# Mutations at the interface between a nanobody and a halobacterial output domain

The starting design is a 116-residue nanobody (VHH) modelled against a halobacterial output domain-containing protein from Natrialbaceae.

Target sequence: MARDNELVLEITEAVAEREGVDIIELESSLHEAIDTEALESLLATPGVEASVTFTYCGYTVEVDGDGEIRVSEPTPDATPTKAKA

Starting nanobody sequence: QVQLQESGGGLVQPGGSLRLSCAASGDISSLHSGGWYRQSPGKQRELVATITGGGGIIHVYSVKGRFTISRENAKNAWYLQMNSLKPEDTGVYYCHARDYGGEYSWGQGTQVTVSS

Numbering is sequential along each chain, not by an antibody scheme. All structures and outcomes here are computational predictions, not laboratory measurements.

In CDR1, the binder's His32 hydrogen-bonds to the backbone of target His31, and its Ser33 to target Asp35. In CDR2, Thr52 and Ile58 lie against target Ile34, while in CDR3, Arg98 forms salt bridges with target Asp35 and Glu37. Framework residues Leu47 and Val60 rest on the target helix at Leu42. Each round mutates the baseline, the best design so far.

## Round 1: Ile58Val and Arg98Lys

Ile58 contacts target Ile34, Asp35, Leu39 and Val52, and Arg98 pairs with target Asp35 and Glu37. Once both mutations are introduced, the predicted interaction is essentially unaltered, and the baseline stands. Val58 reaches only Ile34 and Val52, but Lys98 keeps both salt bridges. Conserving hydrophobicity and charge appears sufficient in this pose.

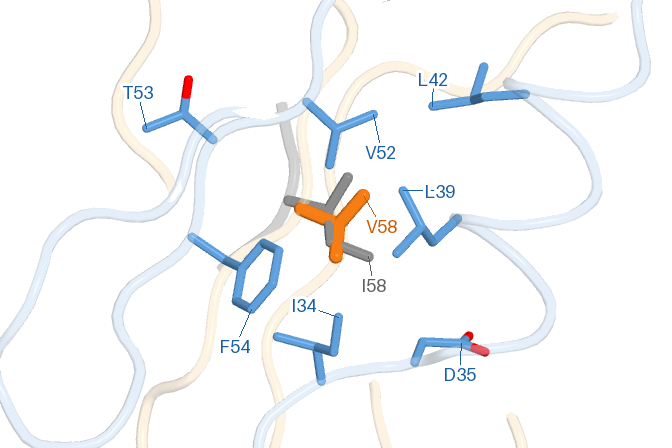
Ile58Val near target Ile34, Leu39 and Val52, with the old side chain gray, the new one orange and target residues blue. Throughout, dashed lines are the polar contacts of just the one model drawn; the text follows the consensus of the predictions, so the two can differ.

## Round 2: Tyr100Lys and Tyr104Val

In CDR3, Tyr100 has no stable target contact and Tyr104 only grazes target Glu37. The pair is predicted to be neutral for binding and is not kept. Neither new residue engages the target, suggesting that both positions are peripheral. Small gains elsewhere, including binder Ile58 reaching target Phe54, bring no net benefit.

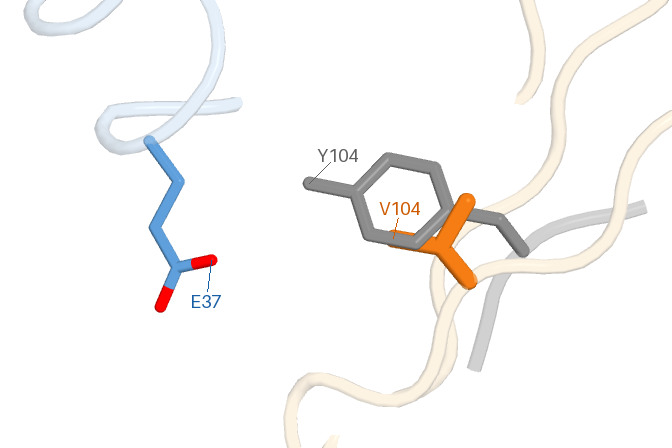
Tyr104Val with target Glu37.

## Round 3: Thr50Tyr and Tyr100Leu

Thr50, in CDR2, brushes target Asp35, while Tyr100 stays clear of the target. The variant is predicted to be a far worse binder and is discarded. It cannot be docked reliably. A tyrosine ring may crowd Asp35, although the two mutations cannot be separated.

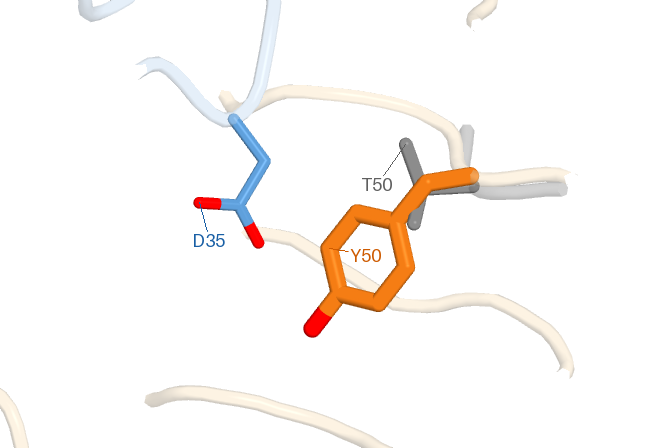
Thr50Tyr near target Asp35, with the variant laid onto the earlier pose.

## Round 4: Thr52Gln and Tyr100Phe

Thr52 hydrogen-bonds to the backbone of target Ala33 and lies against Ala33 and Ile34; Tyr100 has no lasting partner. Compared with the baseline, the variant shows a loss of predicted affinity and is dropped. Its placement is uncertain. Glutamine may be too long for a site so near the target backbone, though Phe100 could contribute.

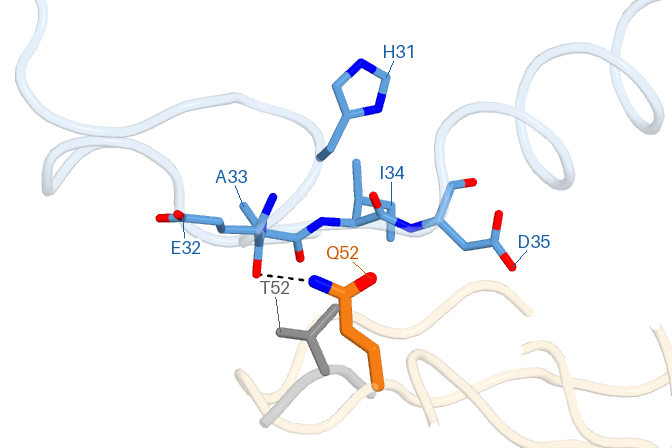
Thr52Gln with target residues His31 to Asp35.

## Round 5: Ile58Phe and Arg98His

Ile58 occupies the hydrophobic patch around target Leu39 and Val52, and Arg98 supplies the salt bridges. The computed verdict is an impaired binder, so the baseline is unchanged. No dependable binding mode emerges. Histidine is shorter than arginine and mostly uncharged, and a rigid phenyl ring may fit the patch poorly; either could be responsible.

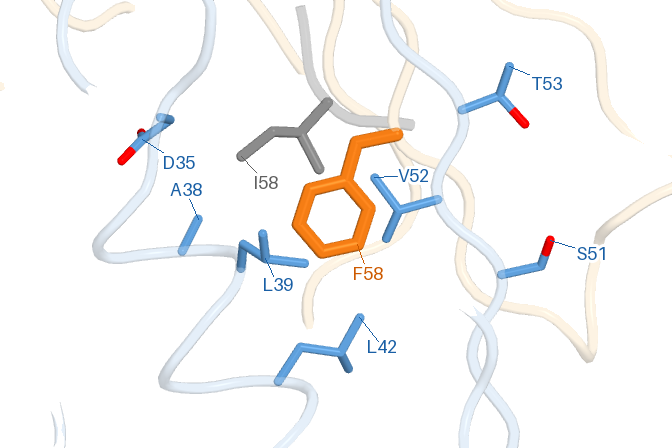
Ile58Phe with target Leu39, Leu42 and Val52.

## Round 6: Arg98Lys and Tyr104His

Arg98 engages target Asp35 and Glu37, and Tyr104 lightly touches Glu37. Predicted affinity is maintained after these mutations, and neither is adopted. Lys98 again holds both salt bridges, and His104 stays as marginal as the tyrosine, which probably explains the tolerance.

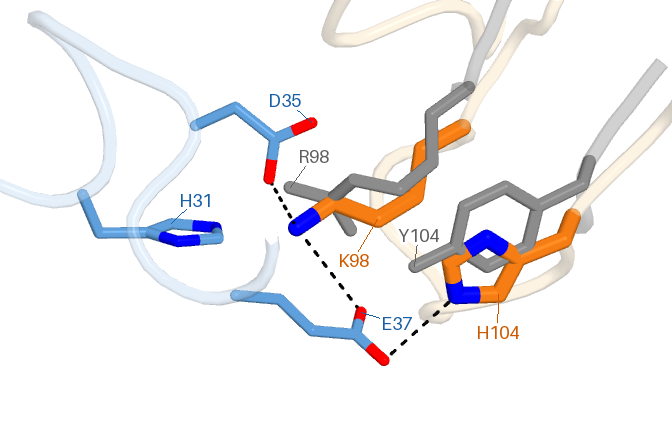
Arg98Lys and Tyr104His with target His31, Asp35 and Glu37.

## Round 7: Ser33Tyr and Tyr100His

Ser33 hydrogen-bonds to target Asp35, whereas Tyr100 makes no persistent contact. With both mutations in place, the modelled interaction weakens, and they are set aside. The complex has no well-defined arrangement. Tyrosine retains a hydroxyl but probably carries it too far out to replace serine's bond; an effect of His100 is not excluded.

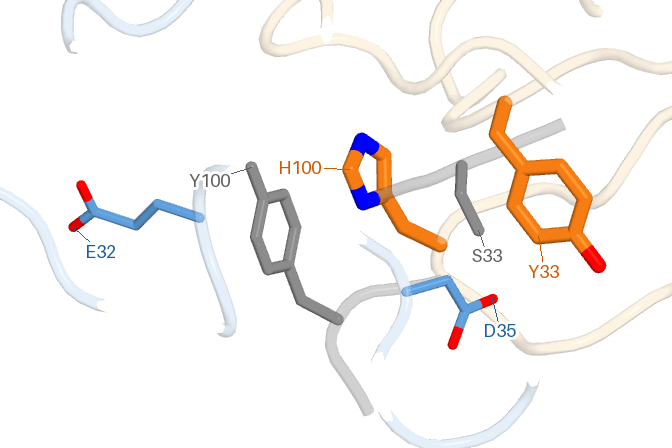
Ser33Tyr and Tyr100His with target Glu32 and Asp35.

## Round 8: His96Leu and Arg98Gln

His96, in CDR3, skims target Asp35, one of Arg98's acidic partners. The combination is predicted to be unfavorable for binding and is not retained. The variant's position on the target is unresolved. Neutral glutamine cannot form salt bridges, and leucine puts a nonpolar group near a carboxylate, so both may cost something.

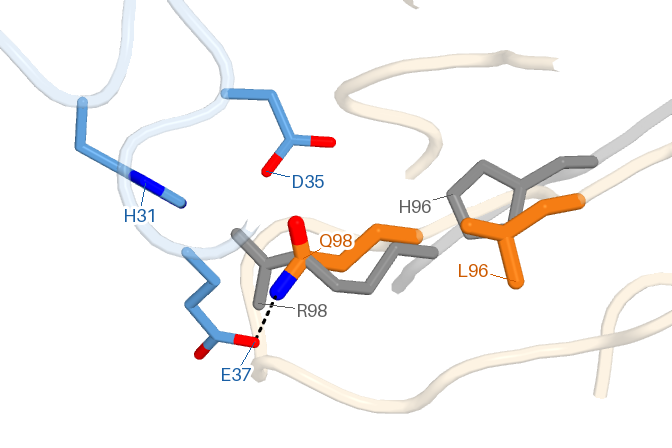
His96Leu and Arg98Gln with target His31, Asp35 and Glu37.

## Round 9: His59Tyr

His59, in CDR2, makes only faint contact with target Ser51. The variant is predicted to be a better binder and becomes the baseline. Tyr59 forms a backbone-to-backbone hydrogen bond with Ser51, while binder Ile58 loses touch with target Ile34. Because the new bond uses main-chain atoms, the side chain probably acts indirectly, by changing how CDR2 lies along the target strand.

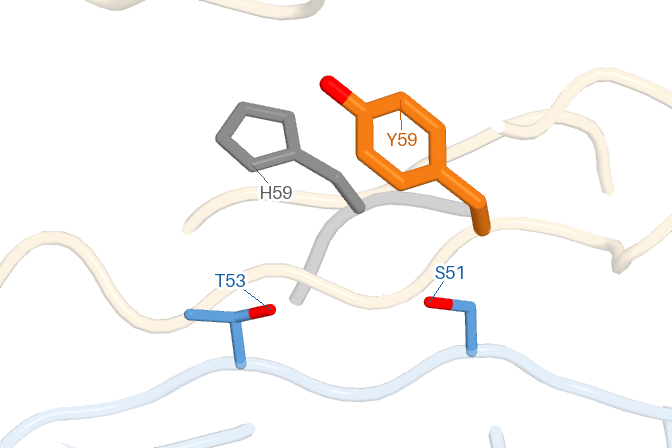
His59Tyr with target Ser51 and Thr53.

## Round 10: Ile58Met and Glu103Arg

Ile58 now contacts target Asp35, Leu39 and Val52; Glu103, in CDR3, has no steady partner. Relative to the baseline, the variant gains predicted affinity, and both mutations are carried forward.

The pose shifts. Met58 spans target Ile34, Leu39, Val52 and Phe54. The backbone bond to target Thr53 passes from binder Ile57 to Tyr59, and binder Tyr61 takes up the one to target Ser51. Binder Thr50 settles against target Asp35, while Thr52 releases target Ala33. Flexible methionine plausibly fits the hydrophobic patch better. Arg103 forms no stable contact, but its charge might complement this acidic target, so the credit cannot be assigned.

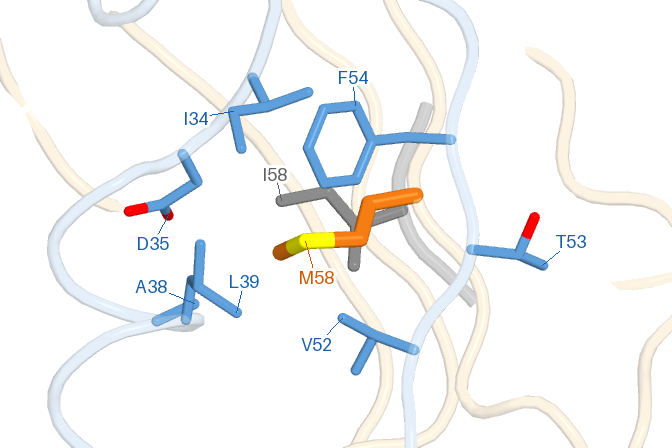
Ile58Met with target Ile34, Leu39, Val52 and Phe54, with the old binder laid onto the new pose.

## Round 11: Arg98Pro

Arg98 still lies against target Asp35 and Glu37 and forms salt bridges with both. The computed verdict is a poorer binder, and arginine stays. Pro98 does not engage the target, and binder His32 loses its bond to the backbone of target His31. Removing the charge is the likely cause, perhaps compounded by proline's constraint on the loop.

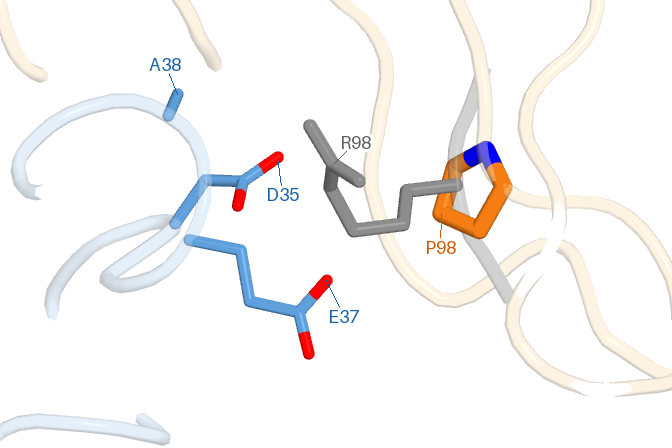
Arg98Pro with target Asp35, Glu37 and Ala38.

## Round 12: Ser33Asp

Ser33 sits against target Asp35 and hydrogen-bonds to it. Predicted affinity decreases sharply following the mutation, which is rejected. No reliable complex is obtained. Replacing a hydrogen-bond donor with a carboxylate beside Asp35 probably turns attraction into repulsion.

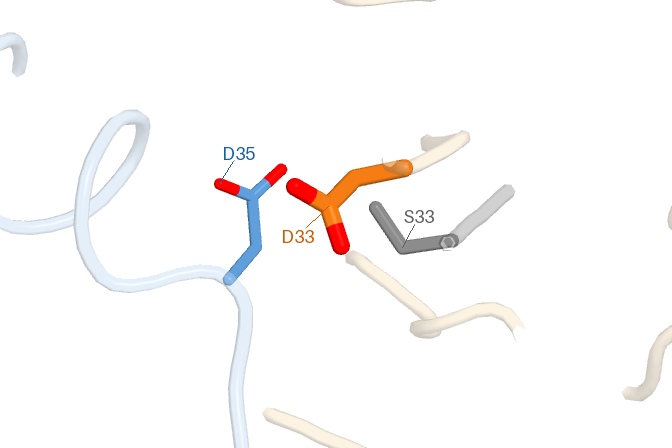
Ser33Asp with target Asp35.

## Round 13: Thr52His and Met58Leu

Thr52 contacts target Ile34, and Met58 covers the hydrophobic patch. Once the pair is introduced, the predicted interaction weakens greatly, and the baseline holds. The binder cannot be placed with confidence. Histidine may crowd position 52, as glutamine may have done, or branched leucine may lack methionine's reach.

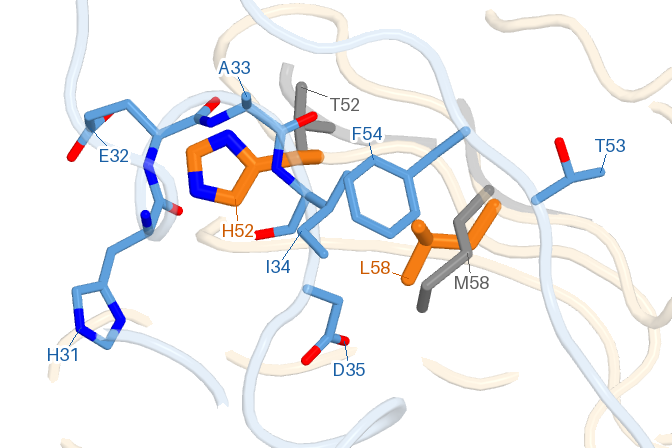
Thr52His and Met58Leu with target Ile34 and Phe54, with the variant laid onto the earlier pose.

## Round 14: Met58Ile and Tyr59His

Met58 touches target Ile34, Leu39, Val52 and Phe54, and Tyr59 bonds to the backbone of target Thr53. These mutations restore the starting residues while leaving Arg103. They are predicted to be highly unfavorable and are not kept. Ile58 contacts target Asp35, Leu39 and Val52 but misses Ile34 and Phe54, and His59 pairs with target Ser51 instead of Thr53. Arg103 alone therefore seems unable to sustain the earlier gains.

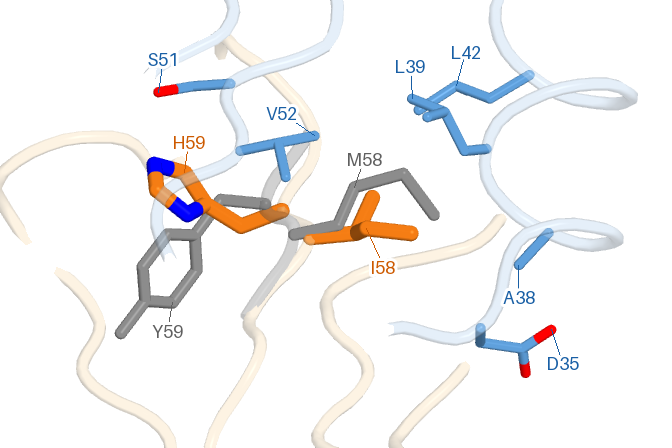
Met58Ile and Tyr59His with target Leu39, Ser51 and Val52, with the old binder laid onto the new pose.

## Round 15: Arg98Lys

Arg98 bridges target Asp35 and Glu37, and this time it is mutated alone. The variant is predicted to be a worse binder, so arginine remains. Lys98 touches both acids but forms a salt bridge only with Asp35. Lysine served both in rounds 1 and 6; the shifted pose apparently needs arginine's broader guanidinium group.

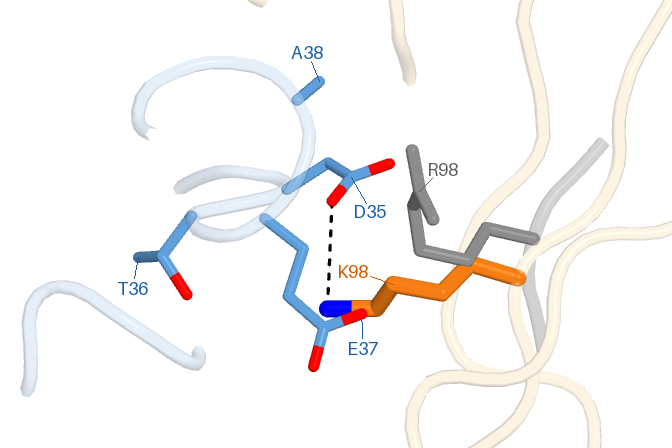
Arg98Lys with target Asp35, Thr36, Glu37 and Ala38.

## Round 16: Gly53Ser and Tyr59Ser

The binder's Gly53, in CDR2, has no lasting contact, and Tyr59 pairs through its backbone with target Thr53. Against the baseline, the variant shows a gain in predicted affinity, and both mutations are adopted. Ser59 preserves the backbone bond, so an aromatic ring is not required for it. Binder Ser53 forms no stable contact. The contacts at these positions do not explain the gain, and neither mutation is isolated.

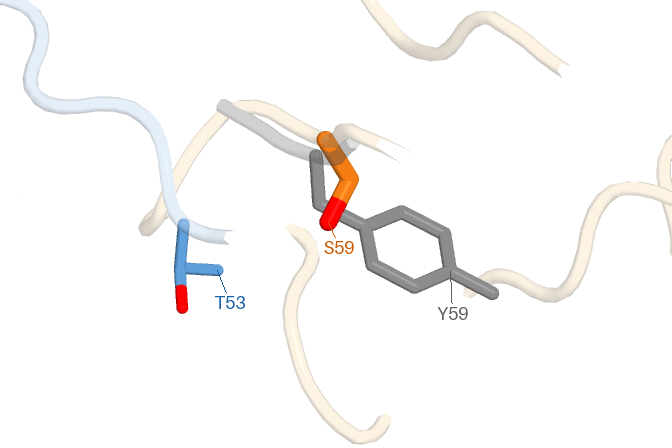
Tyr59Ser with target Thr53.

## The final design

The round 16 variant is the best overall, differing from the start by Gly53Ser, Ile58Met, His59Ser and Glu103Arg. It is predicted to bind far better than the starting design, although its modelled interface is only moderately certain.

Final nanobody sequence: QVQLQESGGGLVQPGGSLRLSCAASGDISSLHSGGWYRQSPGKQRELVATITSGGGIMSVYSVKGRFTISRENAKNAWYLQMNSLKPEDTGVYYCHARDYGGRYSWGQGTQVTVSS

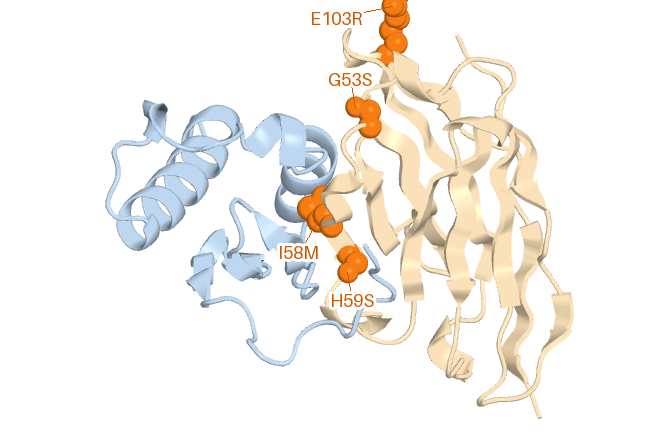
The final complex, with the target pale blue, the binder pale orange and side chains that differ from the start as orange spheres.

## What the target wants from a binder

At target Asp35 and Glu37, the predictions favor a positive charge at binder position 98, specifically arginine in the final pose, and a small hydrogen-bond donor such as serine at 33. Binder His32 supports this region by bonding to target His31.

The hydrophobic patch of target Ile34, Ala38, Leu39, Val52 and Phe54 appears best served by a flexible nonpolar side chain, methionine, at binder position 58. Beside it, the backbones of binder residues 59 and 61 pair with target Thr53 and Ser51. Serine and tyrosine both support this pairing at 59. Binder positions 100, 103 and 104 show little direct involvement.

The predictions argue against an acid at binder position 33 and against losing the charge at 98. Larger residues in place of binder Ser33, Thr50 or Thr52, and phenylalanine or leucine at 58, also appear risky, although that evidence comes only from paired mutations.